Side-chain replacements in a minibinder designed against a Sulfolobaceae phosphoesterase domain-containing protein

The target was a calcineurin-like phosphoesterase domain-containing protein from Sulfolobaceae, possibly a single domain of it.

Target sequence: MFKKVEGKILVLSDIHYPHCNEKLITHITRAENPDLLVLLGDIVTELNSGYRTFLDSLSANEVVYVKGDGDVLEGDTEVLEVENNKKKFLFFHGHQVLKERTQYSLAKTLKKLNYYLPPLGFCVLARVVKADFSRYIILGHSHALVYFHGIRCANAGTMSSVENLYNDRGYIRIVDGKIEIIRIS

Starting binder sequence: NEIEKFIDEILSDDEKADEVDRGLTYFLLIHLIDLVEKKLNKFKKSGSSKEKIEKAEKFAKELEEMAKIYESKMSDEEIKKAEKLFKEMLKQ

Folding the sequences together gives this model.
């Protein structure tokens, strides 16, 4: 899927509805008022009667639901490309990269040494798997919230209450082709 | 496991923790550069466009520049110690 967006892009990842603060998420989308909201996978991970009302409550001119491995819904796409300020951004959840979990123990150990080593490796592996060395890459899945400017790659954190190896609550804003990390708590 | 215990002991000493962090970051970058180079070789063999090859080469160079920064902060002894630790961690 391809979009050209001249205004504000907001990226929310790993919401894990219903295991999230719905009011906070709704408030953020209203306050940010984006032209494009990218839901970067693992958004609705359990069905209940309220999920459509929750998704409809999210405020944006356009919403794209990128499918993650934990999603019970099909979403709109598995991969999204967006052009913003003549820069190209590639959005995907990243479960395609880390299907082999034989390295969980390594990731846990590397995190103890430097918090950002596992998401750095995730970013480079994502480029190798996608055979893409030029576009900006925005990933979900890890629950880490970090932007590596030198390699044009970010991990979009989580908006959930779910415990994971990372629990970096926050989101990404893209304006005029610039990635900004917004931390919560 | 014994590697996790070893790392925990190093983290209790700030100077040793910084030394190990620099070394493992360096060898992670070296390992990642190798993965990019392997993909680049596949592009060349498959007859990929010149533009695709050049973008992959530029990315590999960006990683190499990051690795050089860490290398410049280490002695030869520090590099040898870090390489041994990194290889041991990969075996798990």
């Amino acid at each position: 899927m391809f979009k050209k967006v001249e205004g504000k892009i907001l990226v929310l990842s790993d919401i894990h509805y219903p295991h999230c603060n719905e009011k906070l998420i709704t408030h953020i989308t209203r306050a940010e008022n984006p032209d494009l909201l990218v839901l970067l996978g693992d958004i609705v991970t359990e069905l209940n009667s309220g999920y459509r009302t929750f998704l409809d409550s999210l405020s944006a001119n356009e919403v794209v639901y990128v499918k993650g491995d934990g999603d019970v819904l099909e979403g709109d796409t598995e991969v999204l490309e967006v052009e913003n300020n003549k820069k190209k951004f590639l959005f995907f959840h990243g479960h395609q990269v880390l299907k082999e979990r034989t390295q969980y123990s390594l990731a846990k150990t590397l995190k103890k040494l430097n918090y950002y080593l596992p998401p750095l490796g995730f970013c480079v592996l994502a480029r190798v798997v996608k055979a893409d060395f030029s576009r900006y890459i925005i990933l979900g899945h890890s629950h880490a919230l970090v932007y590596f400017h030198g390699i044009r790659c970010a991990n979009a954190g989580t908006m959930s209450s779910v415990e994971n190896l990372y629990n970096d609550r926050g989101y990404i804003r893209i304006v005029d082709g610039k990635i900004e990390i917004i931390r919560i708590s | 496991n014994e590697i996790e215990k070893f790392i925990d002991e190093i983290l209790s000493d700030d100077e040793k923790a910084d030394e190990v962090d620099r070394g493992l970051t360096y060898f992670l970058l070296i390992h990642l550069i190798d993965l990019v180079e392997k993909k680049l070789n596949k592009f060349k063999k498959s007859g990929s466009s010149k533009e695709k090859i050049e973008k992959a080469e530029k990315f590999a160079k960006e990683l190499e520049e990051m690795a050089k920064i860490y290398e410049s902060k280490m002695s030869d002894e520090e590099i040898k110690k870090a390489e041994k630790l990194f290889k041991e961690m990969l075996k798990q």

All structures and binding outcomes described here were predicted by computation, and none was measured.

Variant 1. The starting design, as first incumbent, received two replacements, leucine 28 to tyrosine and lysine 39 to tyrosine, both in helix 2. Leu28 had rested against target Leu117, while Lys39 had contacted target Val128 and Phe133 and hydrogen-bonded to the Val128 backbone. Predicted binding after these replacements was greatly reduced. The variant could not be placed reliably on the target, so no contacts explained the loss and neither tyrosine could be singled out.

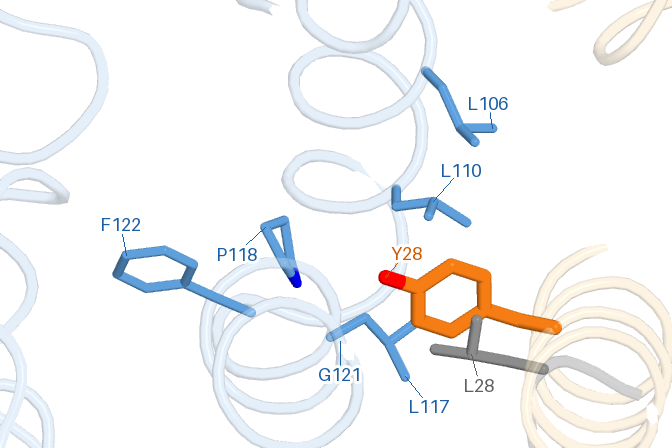
Leucine 28 to tyrosine near target Leu106, Leu110, Leu117 and Gly121, with the old side chain gray, the new one orange and target residues blue. Dashes in these pictures mark polar contacts in a single prediction; the description keeps to bonds found in a majority of the models.

Variant 2. The replacements were valine 20 to isoleucine in helix 2 and glutamine 92 to tyrosine at the binder's C terminus. Val20 had packed against target Leu113, and Gln92 had grazed target Thr102 and Ser105. The variant was expected to bind less avidly than the incumbent. Both side chains grew, but without a dependable model of the complex the cause remained open.

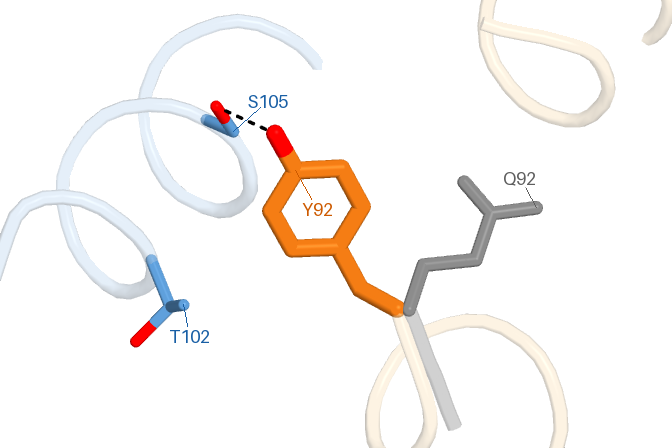
Glutamine 92 to tyrosine beside target Thr102 and Ser105.

Variant 3. This variant combined phenylalanine 6 to tyrosine (helix 1), lysine 52 to isoleucine (helix 3) and leucine 90 to methionine (helix 4). Phe6 had made no persistent target contact, while Lys52 and Leu90 had only brushed target Ala131 and Leu106, respectively. Judged against the incumbent, the set conferred improved predicted binding, and all three were carried forward. Met90 still only brushed Leu106, and neither Tyr6 nor Ile52 engaged the target consistently, so the contacts did not account for the gain.

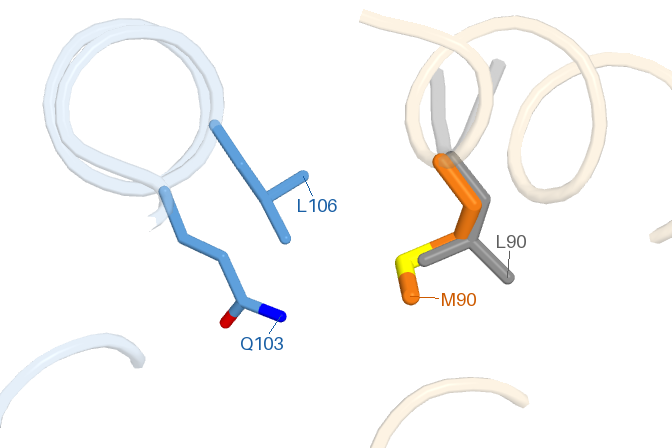
Leucine 90 to methionine beside target Gln103 and Leu106.

Variant 4. The sole replacement was threonine 25 to aspartate in helix 2, where the threonine had lain against target Leu117. Modelled binding fell sharply, and no reliable arrangement of the complex emerged. Threonine offers a methyl group to a neighboring leucine, and trading it for a charged, strongly hydrated group probably suited this surface poorly.

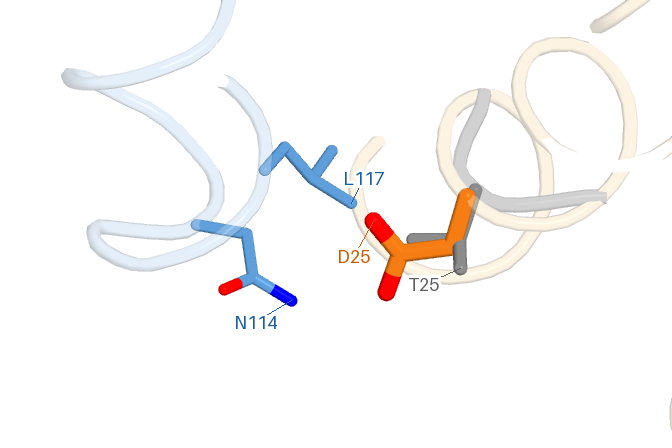
Threonine 25 to aspartate near target Asn114 and Leu117, with the variant superimposed on the earlier design's pose.

Variant 5. Aspartate 21 was changed to histidine. In helix 2, Asp21 had both packed against and hydrogen-bonded to target Asn114. The mutant was predicted to bind far less avidly than the incumbent, and its position on the target was uncertain. The bulkier ring may have been unable to reproduce the fit of a short carboxylate beside the asparagine amide.

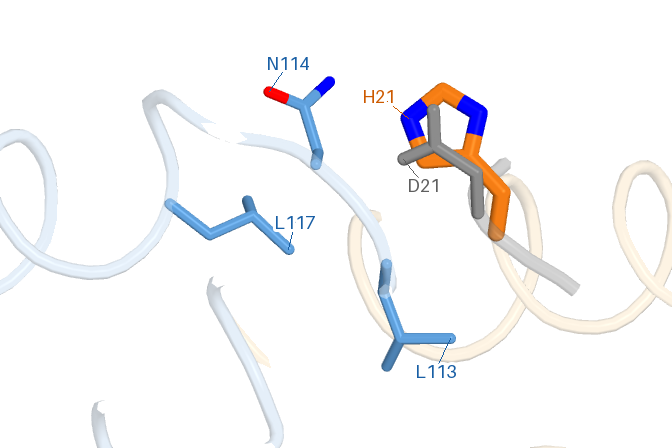
Aspartate 21 to histidine near target Leu113, Asn114 and Leu117.

Variant 6. Isoleucine 7 was changed to methionine in helix 1, where it had nestled against target Thr109, Lys112 and Leu113. Relative to the incumbent, the replacement conferred greatly diminished predicted binding. No trustworthy complex was obtained. Because both residues are hydrophobic, the site seemed to depend on the compact, β-branched shape of isoleucine.

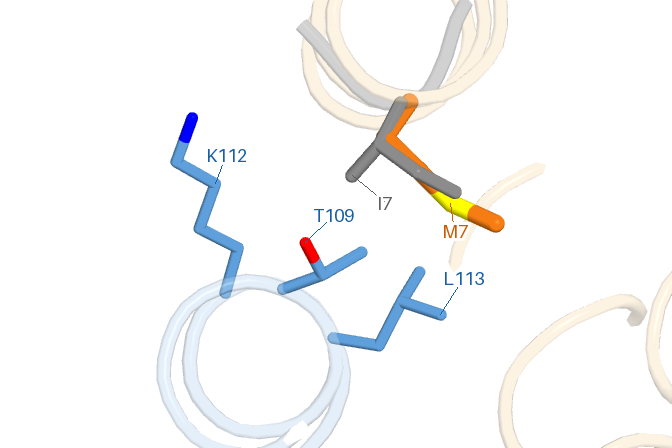
Isoleucine 7 to methionine beside target Thr109, Lys112 and Leu113.

Variant 7. Leucine 28 to tyrosine was made alone, at the helix 2 position that had touched target Leu117. Computed binding improved, and the variant became the incumbent. Tyr28 kept that contact and also reached target Leu106, Leu110 and Gly121. Elsewhere, binder Lys55 gained packing against target Phe133, and binder Asp21 ceased to pack against target Asn114. The broad ring probably covered a hydrophobic patch that leucine could not span, with room left by the glycine. The loss in variant 1 was therefore unlikely to have come from Tyr28 alone.

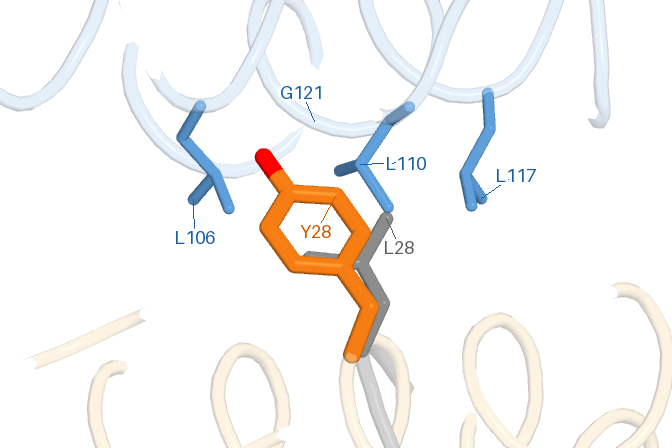
Leucine 28 to tyrosine among target Leu106, Leu110, Leu117 and Gly121.

Variant 8. Phenylalanine 43 was changed to tyrosine in helix 2, where the ring had lain against target Ala131 and Phe133. The mutant was expected to bind much less avidly than the incumbent. Tyr43 kept both contacts, but its hydroxyl found no target partner. Binder Asp21, Tyr28 and Lys39 lost contact with target Leu113, Leu106 and Phe133, respectively, while binder Leu24 gained target Leu113 and binder Lys55 hydrogen-bonded to target Ser134. An unpaired hydroxyl may have been costly alongside Lys39, although the contacts hardly explained so large an effect.

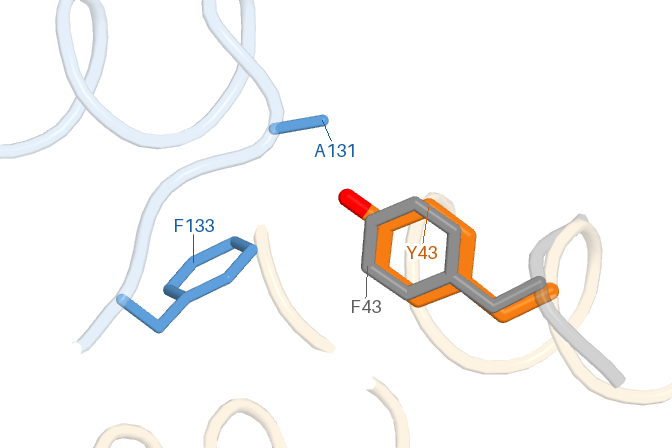
Phenylalanine 43 to tyrosine beside target Ala131 and Phe133.

Variant 9. Threonine 25 to asparagine was paired with lysine 42 to methionine, both in helix 2. Thr25 had hydrogen-bonded to target Asn114 and packed against target Leu117, whereas Lys42 had no lasting target contact. Judged against the incumbent, the pair conferred much weaker predicted binding, with no well-defined complex. As in variant 4, loss of the threonine's combined methyl and hydroxyl was a plausible cause, though Met42 could not be excluded.

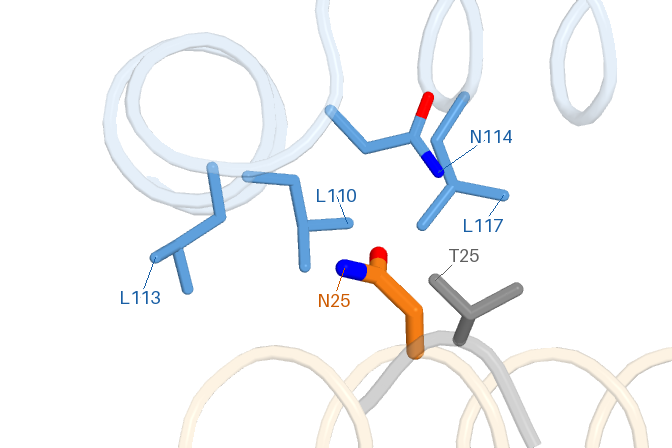
Threonine 25 to asparagine near target Leu113, Asn114 and Leu117, with the variant overlaid on the earlier design's pose.

Variant 10. Helix 1 received isoleucine 3 to phenylalanine and isoleucine 7 to leucine. Ile3 had not engaged the target consistently, while Ile7 had packed against target Thr109, Lys112 and Leu113. Predicted binding was greatly reduced. Phe3 merely grazed Thr109, and Leu7 made only glancing contact with Thr109 and Lys112. Binder Glu4 lost its salt bridge to target Lys108, binder Asp21 and Tyr28 each lost a contact, and binder Leu24 gained one. Moving the branch point at position 7 may have loosened helix 1 on the target, but that replacement was not isolated.

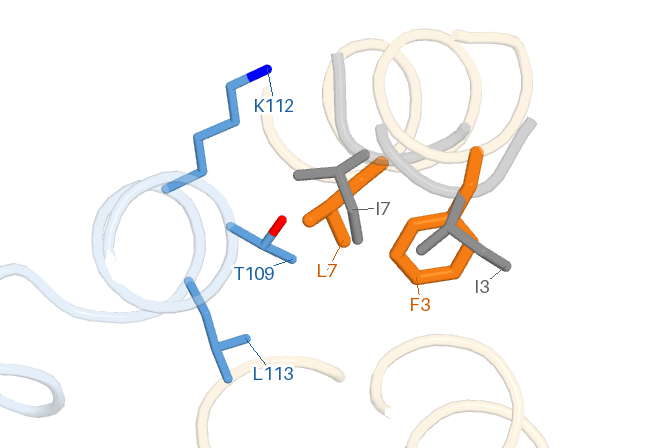
Isoleucine 7 to leucine and isoleucine 3 to phenylalanine near target Thr109, Lys112 and Leu113.

Variant 11. Aspartate 21 was changed to isoleucine. In the incumbent, Asp21 had touched target Leu113 and hydrogen-bonded to target Asn114. The mutant was predicted to bind less avidly. Ile21 kept the Leu113 contact but could not form the hydrogen bond. Binder Ile7 lost target Lys112 and Leu113, and binder Tyr28 lost target Leu106, although binder Leu24, Leu32 and Glu62 gained contacts. Together with variant 5, this suggested that a small polar residue best suited the position.

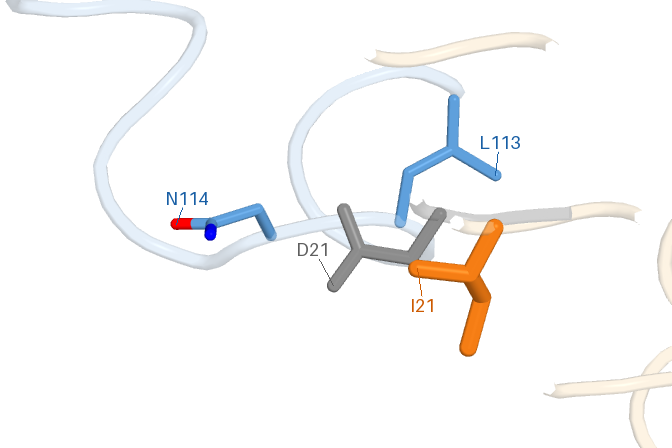
Aspartate 21 to isoleucine beside target Leu113 and Asn114.

Variant 12. Lysine 39 to tyrosine and phenylalanine 43 to tyrosine were combined, one turn apart in helix 2. Both original residues had contacted target Ala131 and Phe133, and Lys39 had also touched target Val128. Judged against the incumbent, the pair conferred improved predicted binding, and both were retained. Tyr39 lay against target Val128 and Val129, while Tyr43 kept its predecessor's contacts and hydrogen-bonded to the Val128 backbone. Binder Leu35 gained target Leu125 and Val128, binder Val36 moved from Phe133 to Val128, and binder Lys55 lost packing against target Ser134. Each tyrosine had appeared without the other in a poorer variant (1 and 8), so they probably cooperated, with Tyr39 perhaps opening a path for the Tyr43 hydroxyl.

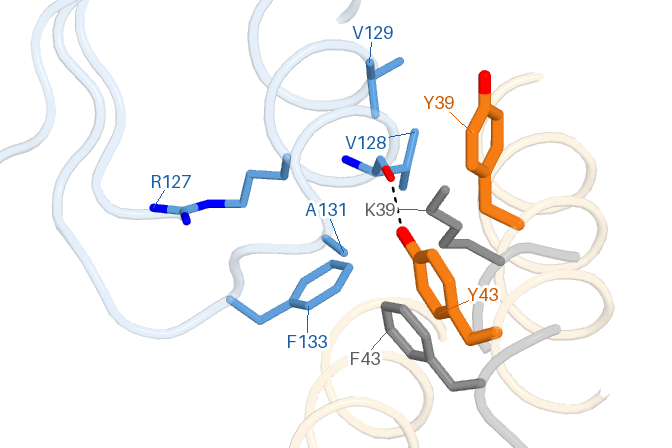
Lysine 39 to tyrosine and phenylalanine 43 to tyrosine near target Val128, Val129, Ala131 and Phe133.

Variant 13. The replacements were isoleucine 7 to tyrosine, aspartate 21 to isoleucine and leucine 35 to glutamate. Ile7 had contacted target Thr109, Lys112 and Leu113, Asp21 had touched Leu113, and Leu35, in helix 2, had packed against target Leu125 and Val128. Modelled binding dropped steeply, and the binder could not be positioned with confidence. A bulky ring at 7, a lost polar group at 21 and a charge facing hydrophobic residues at 35 could each have contributed.

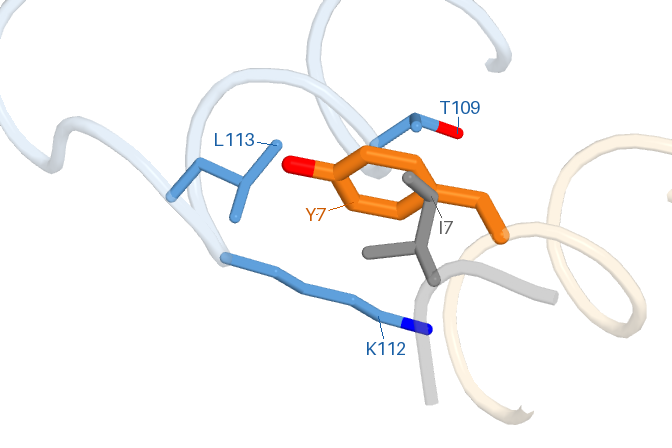
Isoleucine 7 to tyrosine near target Thr109, Lys112 and Leu113, with the variant superimposed on the earlier design's pose.

Variant 14. Methionine 89 was changed to alanine in helix 4, where it had reached target Leu106, Thr109 and Leu110. The mutant was expected to bind far less avidly than the incumbent. Ala89 retained only marginal contact with Leu106, though binder Leu24 gained target Leu113. The short side chain presumably left unfilled the hydrophobic space that methionine had occupied.

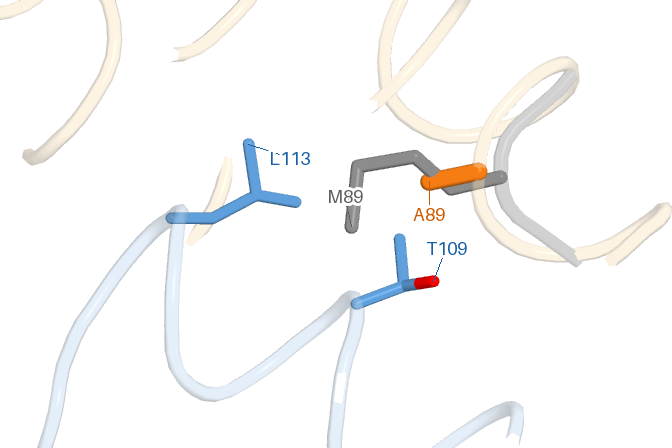
Methionine 89 to alanine, with target Thr109 and Leu113 drawn and the old binder overlaid on the new pose.

Variant 15. Isoleucine 3 to phenylalanine accompanied methionine 89 to alanine. Ile3 had just reached target Thr109, and Met89 had packed against target Leu106, Thr109 and Leu110. Relative to the incumbent, the pair conferred diminished predicted binding. Ala89 again only skimmed Leu106, but Phe3 now packed against Thr109. Binder Leu11 and Leu24 gained target Leu113, while binder Ile7 lost both it and target Lys112. The loss was milder than in variant 14, suggesting that the ring partly compensated for the missing methionine.

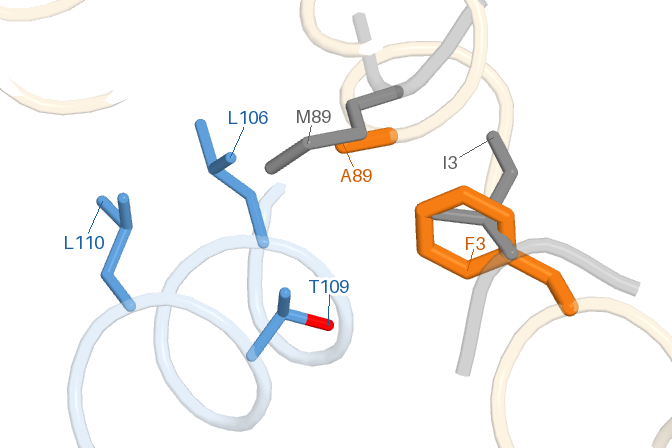
Methionine 89 to alanine and isoleucine 3 to phenylalanine near target Leu106, Thr109 and Leu110.

Variant 16. Valine 36 to alanine, in helix 2, was paired with glutamine 92 to glutamate. Val36 had rested against target Val128, and Gln92 had hydrogen-bonded to target Ser105. Computed binding was greatly reduced, and no dependable complex was found. Either the smaller hydrophobic surface at 36 or the exchange of an amide for a charge at 92 might have been responsible.

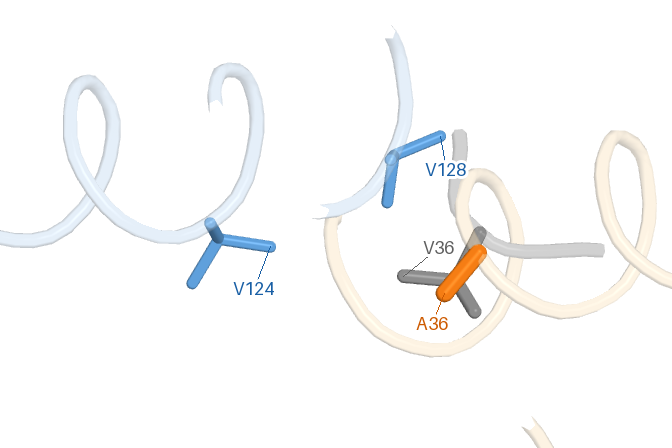
Valine 36 to alanine beside target Val124 and Val128.

Variant 17. The replacements were isoleucine 7 to leucine and aspartate 21 to leucine. Both original residues had contacted target Leu113, and Ile7 had also packed against target Thr109 and Lys112. The variant was predicted to bind much less avidly than the incumbent. The binder shifted on the target, with Leu21 still against Leu113 but Leu7 only grazing Thr109 and Leu113, and binder Thr25 lost target Leu117. The weak packing of Leu7 echoed variant 10, although the two replacements could not be separated.

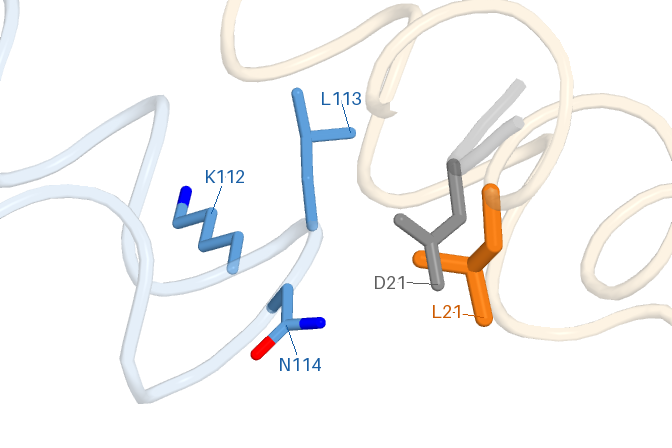
Aspartate 21 to leucine near target Lys112, Leu113 and Asn114.

The best design overall was variant 12, which was predicted to bind far better than the starting design and had a confidently modelled interface. It carried Tyr6, Ile52 and Met90 from variant 3, Tyr28 from variant 7, and its own Tyr39 and Tyr43.

Final binder sequence: NEIEKYIDEILSDDEKADEVDRGLTYFYLIHLIDLVEKYLNKYKKSGSSKEIIEKAEKFAKELEEMAKIYESKMSDEEIKKAEKLFKEMMKQ

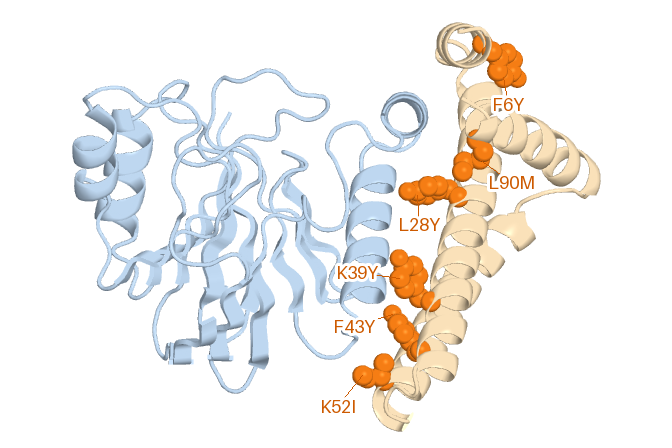
The whole final complex, with the target pale blue, the binder pale orange and side chains that differ from the start shown as orange spheres.

For this target, the predictions favored broad hydrophobic coverage of the helical surface from Leu106 to Val129, edged by a few polar contacts. Binder helix 2 carried much of the interface. The preferred residues there were a large aromatic, Tyr28, over target Leu110, Leu117 and Gly121, and the Tyr39 and Tyr43 pair around target Val128 to Phe133. Between them lay the aliphatic Leu32, Leu35 and Val36. Small polar side chains were favored at Asp21 and Thr25, near target Leu113 and Asn114.

On the other binder helices, the predictions favored β-branched Ile7 against target Thr109, Lys112 and Leu113, and the long nonpolar Met89 against target Leu106, Thr109 and Leu110. Binder Glu4 and Asp8 formed salt bridges to target Lys108 and Lys112, and binder Phe59 packed against target Val124, Arg127, Phe133 and Ile151, although these three positions were never varied.

The predictions argued against reshaping Ile7, shortening Met89, placing larger or hydrophobic residues at 21, exchanging Thr25 for aspartate, or introducing either tyrosine at 39 or 43 without the other. Variants that put a charge at 35, trimmed Val36 or altered Gln92 also fared worse, but each of those replacements was tested only alongside others.